Client: Which surface of the target does this nanobody cover? The target is bacterial molybdopterin-guanine dinucleotide biosynthesis protein A.

Target sequence: MLHIKSAKYIGDFRLWVAFDDGTSGEVDLEDKLVGPVFEPLKDKAVFSRVSVDPELETVVWPNGADLAPEFLKELHNDQIQPMQKAHG

Starting nanobody: QVQLVESGGGLVQPGGSLRLSCAASGRLFGKLLINWVRQPPGKGLEWVSGINGKSDFIVYADSVEGRFTIIRDNDKKMVYLQMTSLKTEDTAVYYCAKDQGFSGDGDYYFSSEGQGTQVTVSS

Folding the sequences together gives this model.
């Protein structure tokens, strides 16, 4: 089971996350803050207050929202692969 | 590990009231944001309401706001959904669940291990 060891706010809606499998990297959550639980995190003053809960072993925000480590890993992997900007 | 068991459903007339219960087990319950979701007959899951561990963040779907109240009692490891002014469109199986994440298209992934509790609103 994948866990988050640490997370750091690095501006905008981005985090630097370290996983317990020894990998780490940036994730950009700007397009993922949807729905009633996550939309309040579009306020950067709220988003930047992310922490890693030592019992849940993942990122959590002040309203109690959390994200699965597997989701963050997949997002990171998708974001480091070059995407052709064929439409723009 | 958190296990969630729903109860309190039943048959009520339109305009009636009903209170659903979500009994939890597990050490981490008090830290988890808990949701009520529902599945109307022949349809997919619909998010209803959420409450965080401290009960200082509470949200409702537009369709139930003003009629439903979500309540949490961490000492008893319970979450409740007080429903009033029930309508036939509230007929569904109701589940309590924690968030696990969401898809890139905005769909929520909910973990629910209970059988749910049936609410039937029928004139």

Consultant: Mostly loops, bordered by helix and strand residues. With each chain numbered sequentially, not by an antibody scheme, the target offers a hydrophobic stretch from Val34 to Phe38, with Leu67 and Phe71 nearby, a loop carrying Asn63 and Asp66, and the acidic Asp53 and Glu55 beside Leu56. All structures and outcomes here are computed, not measured by experiment. Each candidate is compared with the parent sequence, meaning the best design so far.

Client: Tell me whether valine in place of the nanobody's Tyr108 leaves binding better or worse.

Consultant: Neither; predicted binding is about equal. Tyrosine hydrogen-bonds to the backbone of the target's Val34 and rests against Gly35 and Phe38. Valine makes no lasting contact, so those interactions seem dispensable here. The parent sequence keeps Tyr108.

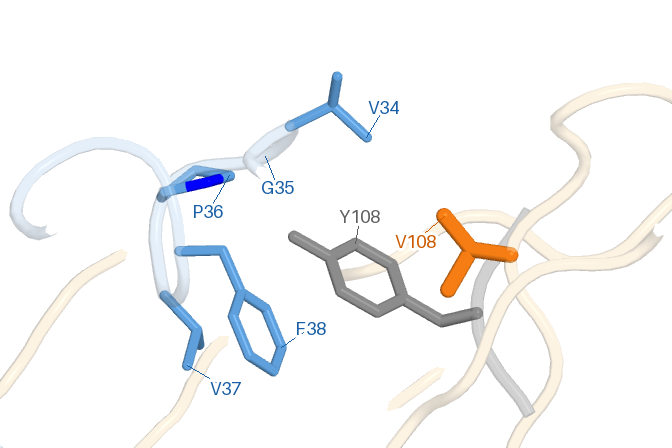
Valine in place of Tyr108 near target Val34 to Phe38, with the old side chain gray, the new one orange and target residues blue. Here and below, any dashes link polar atoms that lie close in one sampled model; the text follows the consensus of the predictions, so the two can differ.

Client: Should tyrosine in place of Lys31, with serine in place of Phe57, go into affinity maturation?

Consultant: No; the pair is predicted to undermine binding severely. Lys31 forms salt bridges with the target's Asp53 and Glu55, while Phe57 lies against its Val37, Pro40 and Asn63. The candidate has no reliable bound arrangement. Losing both a charge pairing and an aromatic surface is a plausible cause, but their shares are unknown.

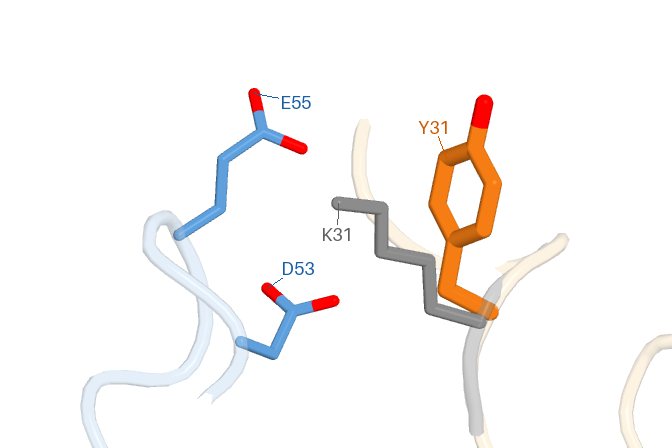
Tyrosine in place of Lys31, overlaid on the earlier pose beside target Asp53 and Glu55.

Client: Is the candidate with tryptophan in place of Phe57 worth pursuing?

Consultant: Yes, it is predicted to bind better. Tryptophan keeps the contacts with target Val37 and Asn63 and trades Pro40 for Pro36. Elsewhere, binder Val59 leaves target Pro36, and binder Tyr108 settles against target Val34. The broader indole ring probably covers these loops more fully. Trp57 joins the parent sequence.

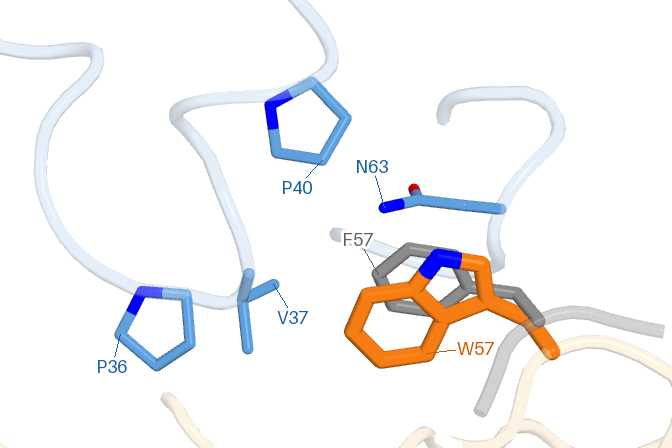
Tryptophan in place of Phe57, with target Pro36, Val37, Pro40 and Asn63.

Client: Weaker or stronger: arginine in place of Lys31, plus methionine in place of Asp99?

Consultant: Weaker, by the prediction. Arginine preserves the salt bridges to target Asp53 and Glu55 but no longer nestles against Asp53. Asp99 only grazes target Val37, Phe38 and Asp66, and methionine grazes just Asp66. Binder Phe102 gains contact with target Phe38. These small shifts single out neither swap, and both are dropped.

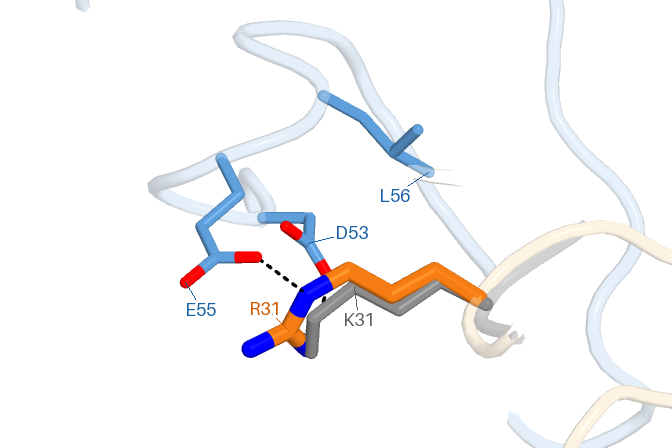
Arginine in place of Lys31, with target Asp53, Glu55 and Leu56.

Client: Quick check on tyrosine in place of Arg27: gain, loss, or wash?

Consultant: A predicted loss. Arginine forms a salt bridge with the target's Glu55, whereas the neutral tyrosine finds no steady partner. Positive charge appears useful beside this acidic patch, and Arg27 stays.

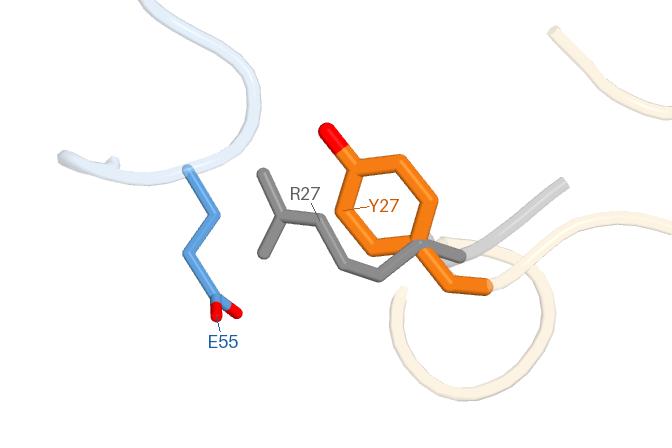
Tyrosine in place of Arg27, with target Glu55.

Client: Does serine in place of Leu33, with threonine in place of Asn52, leave binding better or worse?

Consultant: Far worse in the prediction. Leu33 sits against target Val37 and Gly64, and Asn52 touches target Asn63 and hydrogen-bonds to its backbone. The candidate cannot be placed with confidence. Serine offers less hydrophobic surface, and the shorter threonine may miss the hydrogen bond, so either could be responsible.

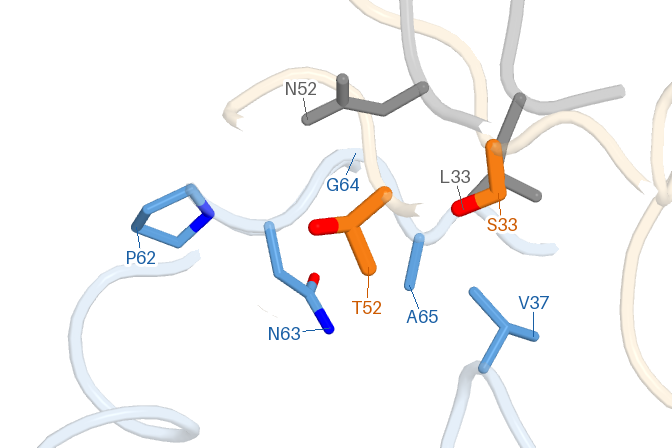
Serine in place of Leu33 and threonine in place of Asn52, with target Val37 and Pro62 to Ala65.

Client: Should phenylalanine in place of Asn35 go forward?

Consultant: No; it is expected to weaken binding. Asparagine only brushes target Val37, while phenylalanine presses on Pro36 and Val37, and binder Phe102 picks up target Phe38. The added contacts do not explain the loss, though a bulky ring might crowd its neighbors within the nanobody.

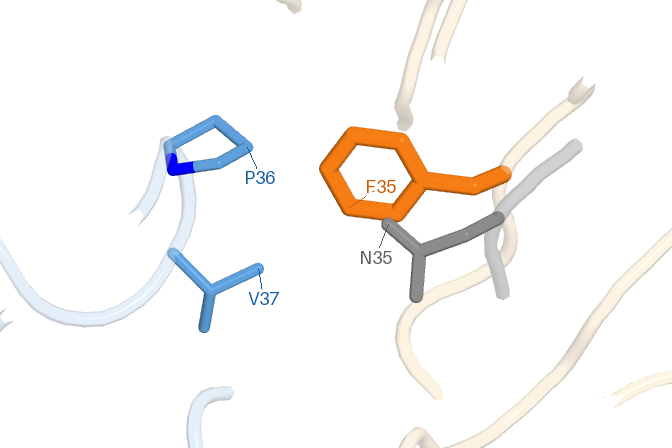
Phenylalanine in place of Asn35, with target Pro36 and Val37.

Client: Is arginine in place of both Gln100 and Phe102 worth pursuing?

Consultant: Yes, modelled binding improves. Gln100 has no stable contact, but Arg100 lies along target Asp66 and Ala68, forming a salt bridge to the former and a backbone-to-backbone hydrogen bond with the latter. Phe102 rests on target Lys32 and Phe71, whereas Arg102 only skims Val34 and Phe71. Binder Tyr108 also leaves target Phe38. The new charge pair is an attractive explanation, although neither swap is isolated. Both enter the parent sequence.

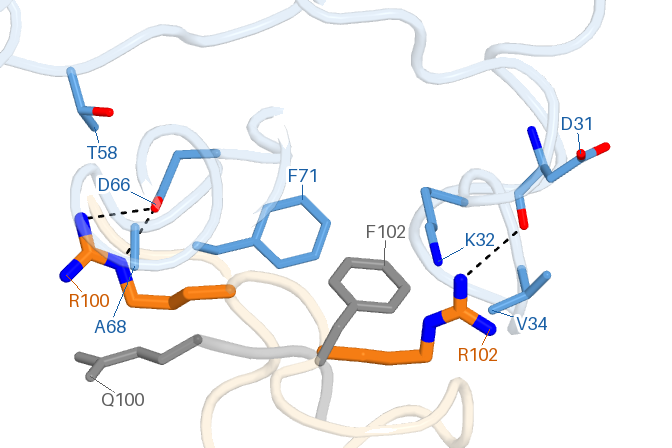
Arginine in place of Gln100 and Phe102, with target residues including Lys32, Val34, Asp66, Ala68 and Phe71.

Client: Weaker or stronger: histidine in place of Leu32, with tyrosine in place of Ser103?

Consultant: Much weaker, as computed. Leu32 lightly touches target Leu56 and Asp66, and histidine instead hydrogen-bonds to Asp66. Tyrosine loses serine's faint contacts with target Phe71 and Glu74. Meanwhile, binder Arg100 loses its salt bridge and backbone hydrogen bond, and binder Asn52 no longer rests against target Asn63. Histidine may compete for Asp66, or tyrosine may displace the loop carrying Arg100.

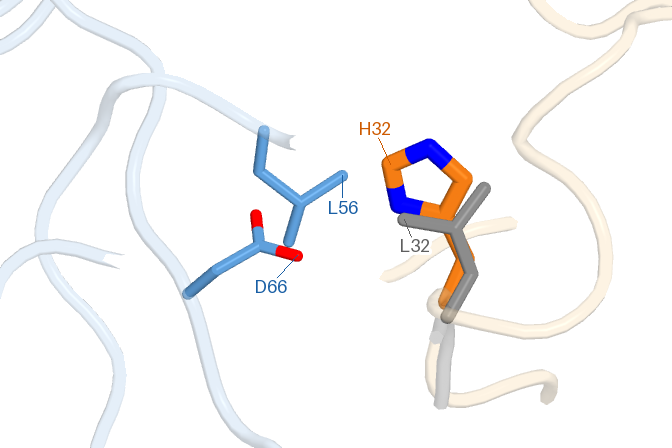
Histidine in place of Leu32, with target Leu56 and Asp66.

Client: Proline in place of Asp105: gain, loss, or wash?

Consultant: A predicted gain. Aspartate has no steady partner, while proline tucks against the target's Lys32, Phe38, Leu67 and Phe71. Its nonpolar ring probably suits this largely hydrophobic patch better than a carboxylate does, and it may also stiffen the binder's loop. Binder Arg100 gives up its backbone hydrogen bond to target Ala68, apparently an affordable price. Pro105 is carried forward.

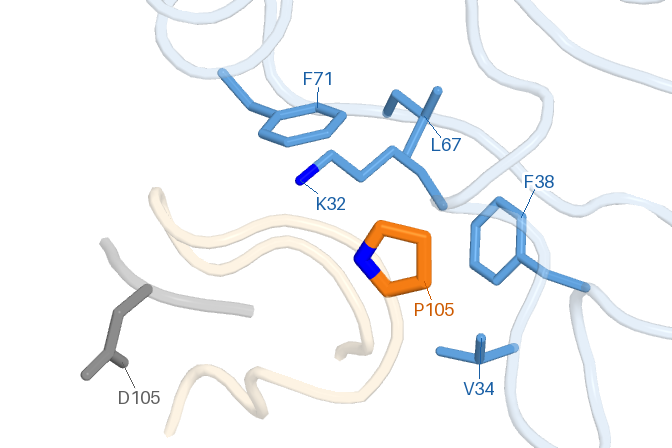
Proline in place of Asp105, with the old binder overlaid on the new pose beside target Lys32, Val34, Phe38, Leu67 and Phe71.

Client: Tell me whether tyrosine in place of Leu28, with aspartate in place of Pro105, binds better or worse than the parent sequence.

Consultant: Far worse, according to the prediction. Tyrosine meets target Glu55 and Leu56 just as leucine does. Aspartate forfeits all of proline's contacts, although binder Arg100 recovers its backbone hydrogen bond. Undoing a favorable swap probably accounts for some of the drop, and tyrosine's part is unresolved.

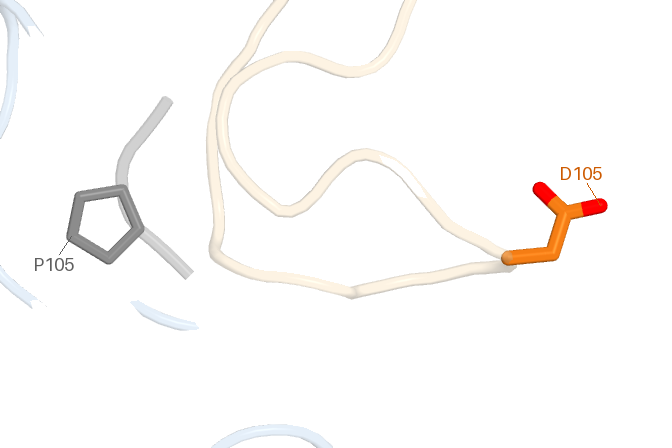
Aspartate in place of Pro105, with the old binder overlaid on the new pose and no target residue near enough to draw.

Client: Should isoleucine in place of Leu32 and leucine in place of Asn52 go into maturation?

Consultant: No; expected binding falls sharply. In the parent sequence, Leu32 contacts target Leu56 and Asn52 bonds to the backbone of target Asn63. The candidate has no trustworthy pose. A leucine side chain cannot supply that hydrogen bond, and isoleucine branches closer to the backbone than leucine, so both swaps are suspects.

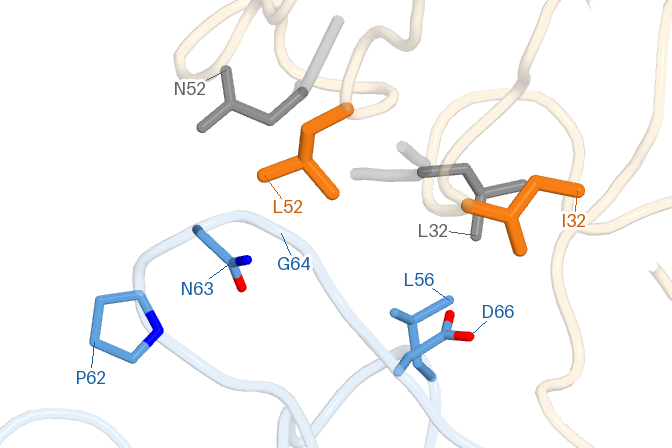
Leucine in place of Asn52 and isoleucine in place of Leu32, with target Leu56, Pro62, Asn63, Gly64 and Asp66.

Client: Is tyrosine in place of Trp57 worth pursuing?

Consultant: No, it is predicted to bind worse. Tryptophan covers target Val37 and Asn63. Tyrosine keeps Asn63, reaches Pro40 and hydrogen-bonds to the backbone of Pro36, but leaves Val37. Binder Val59 regains target Pro36, while binder Arg100 and Pro105 lose close contact with target Asp66 and Lys32, respectively. The added hydrogen bond seems not to make up for the indole's fit.

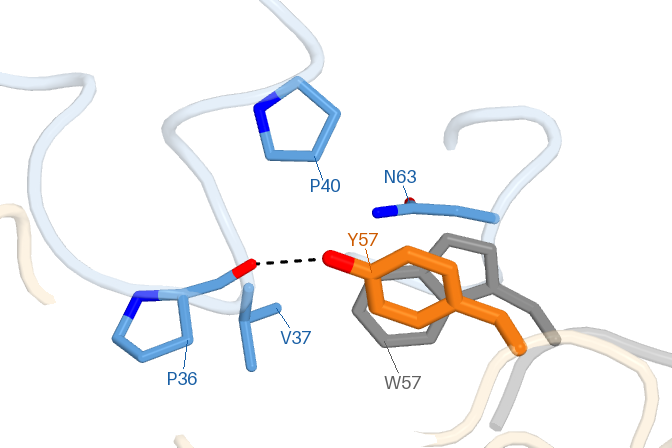
Tyrosine in place of Trp57, with target Pro36, Val37, Pro40 and Asn63.

Client: Weaker or stronger: the binder with serine in place of Arg102?

Consultant: Neither, as modelled. Arginine now leans on target Glu70, and serine merely grazes target Phe71. This suggests that the earlier paired gain owes little to the Arg102 side chain, though it does not separate adding Arg100 from removing Phe102. The parent sequence retains Arg102.

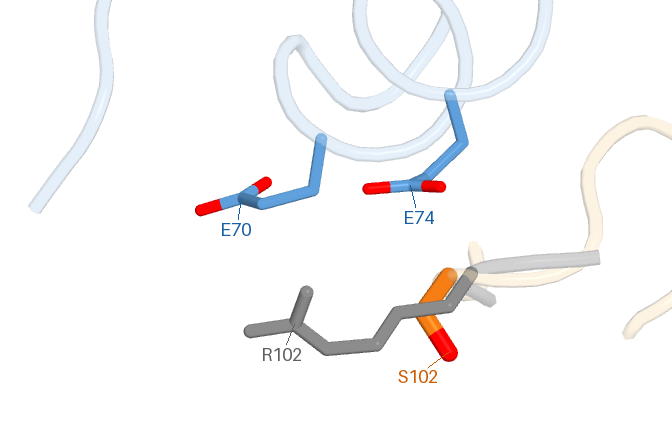
Serine in place of Arg102, with target Glu70 and Glu74.

Client: Quick check on threonine in place of Trp57, with valine in place of Arg102: gain, loss, or wash?

Consultant: A large predicted loss. Threonine holds target Asn63 but not Val37, and valine exchanges target Glu70 for glancing contacts with Ala68 and Phe71. Binder Lys31, Asp99 and Arg100 also loosen from target Leu56, Phe38 and Asp66, respectively. Since position 102 tolerates serine, losing tryptophan is the likelier cause, though valine could contribute.

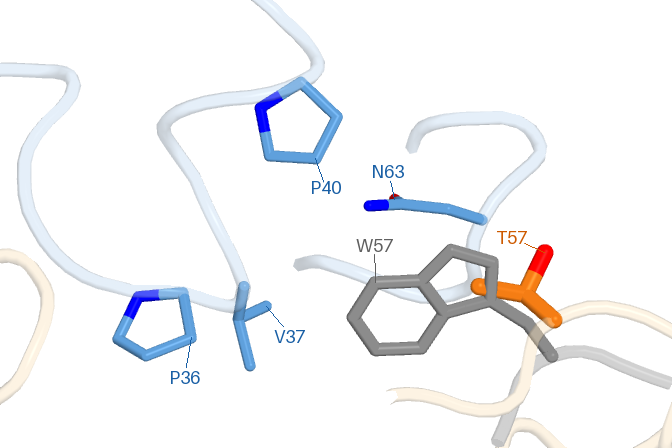
Threonine in place of Trp57, with target Pro36, Val37, Pro40 and Asn63.

Client: Does serine in place of Trp57, on its own, leave binding better or worse?

Consultant: Far worse, by the computation. Serine still touches target Asn63 but loses Val37. Binder Asp99 comes away from target Phe38, and binder Pro105 from target Lys32. This single swap suggests that a large ring at 57 both covers hydrophobic surface and steadies the wider interface.

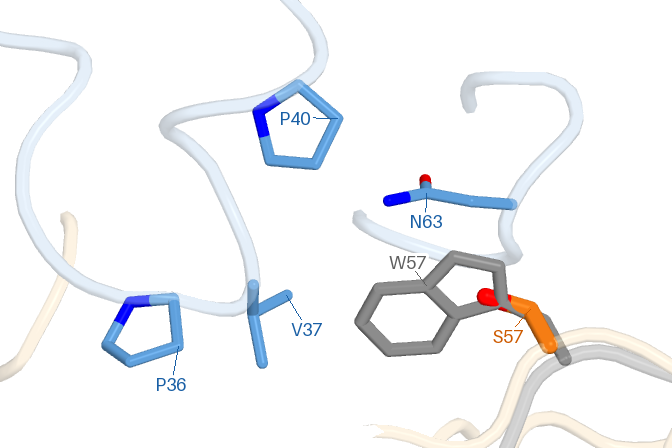
Serine in place of Trp57, with target Pro36, Val37, Pro40 and Asn63.

Client: Should phenylalanine in place of Trp57, with aspartate in place of Pro105, go forward?

Consultant: No; predicted binding is much poorer. Phenylalanine keeps target Val37 and Asn63 and adds Pro40, but aspartate abandons the patch that proline covers. Binder Asp99 loses target Phe38, while binder Arg100 regains its backbone bond to target Ala68. Each swap reverses an individually favorable one, so both probably cost something.

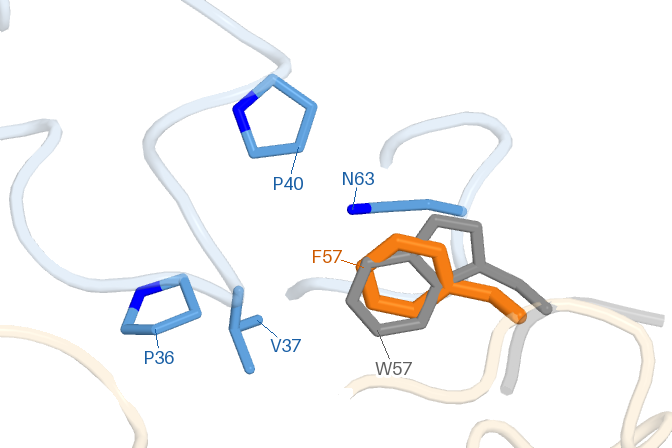
Phenylalanine in place of Trp57, with target Pro36, Val37, Pro40 and Asn63.

Client: Is the candidate with threonine in place of Ser103 worth pursuing?

Consultant: No, its modelled binding is worse. Both residues only brush target Phe71, so the contacts offer no explanation. Threonine's extra methyl group might restrict the shape of the binder's loop.

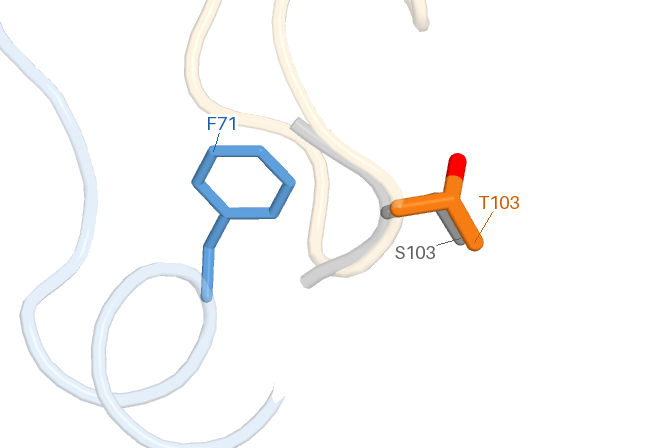
Threonine in place of Ser103, with target Phe71.

Client: Weaker or stronger: alanine in place of Gly104, with asparagine in place of Pro105?

Consultant: Much weaker in the prediction. Glycine skims target Phe71, while alanine skims Glu74 and Asp78. Asparagine, like aspartate, keeps none of proline's contacts. Binder Arg100 recovers its backbone hydrogen bond but sits less snugly on target Asp66, and binder Arg102 gains target Val34. Simply removing the charge at 105 seems insufficient, though alanine may also distort the loop.

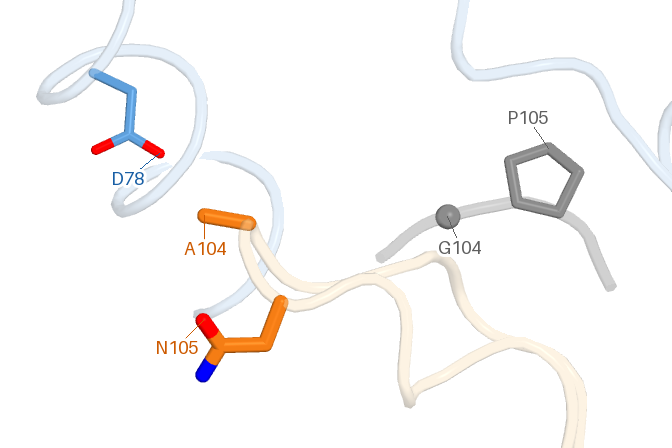
Asparagine in place of Pro105 and alanine in place of Gly104, with the old binder overlaid on the new pose near target Asp78.

Client: Which design comes out best overall?

Consultant: The one with tryptophan in place of Phe57, arginine in place of both Gln100 and Phe102, and proline in place of Asp105. It is predicted to bind far better than the starting nanobody, with a confidently modelled interface.

Final sequence: QVQLVESGGGLVQPGGSLRLSCAASGRLFGKLLINWVRQPPGKGLEWVSGINGKSDWIVYADSVEGRFTIIRDNDKKMVYLQMTSLKTEDTAVYYCAKDRGRSGPGDYYFSSEGQGTQVTVSS

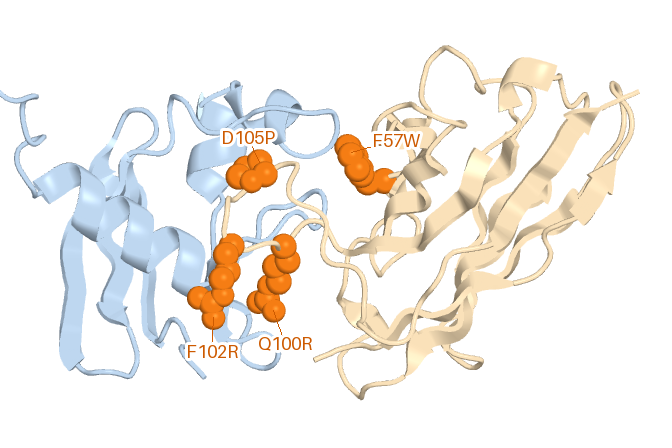
The whole final complex, with the target pale blue, the binder pale orange and side chains that differ from the start as orange spheres.

Client: What does this target want from a binder?

Consultant: The predictions favor nonpolar cover at two sites. At binder position 57, they prefer tryptophan over target Val37 and Asn63, with smaller aromatics behind it and serine far behind. At 105, they prefer proline against target Lys32, Phe38, Leu67 and Phe71.

They also favor positive charge facing the target's acids. Binder Lys31 pairs with target Asp53 and Glu55, and binder Lys98 and Arg100 with target Asp66. Binder Arg27 is preferred to tyrosine, although its salt bridge is absent from the final model.

The binder's hydrophobic Leu28, Leu32 and Leu33 and its hydrogen-bonding Asn52 look worth keeping, but that evidence comes only from paired swaps. Its Trp47 rests on target Pro36 and is untested. Serine at 102 and valine at 108 appear tolerated in the backgrounds where they are tried.

The predictions argue against small polar residues at 57, aspartate and probably asparagine at 105, phenylalanine at 35 and threonine at 103. They also caution against judging a swap by its new contacts alone, since an added hydrogen bond can come with lost contacts elsewhere.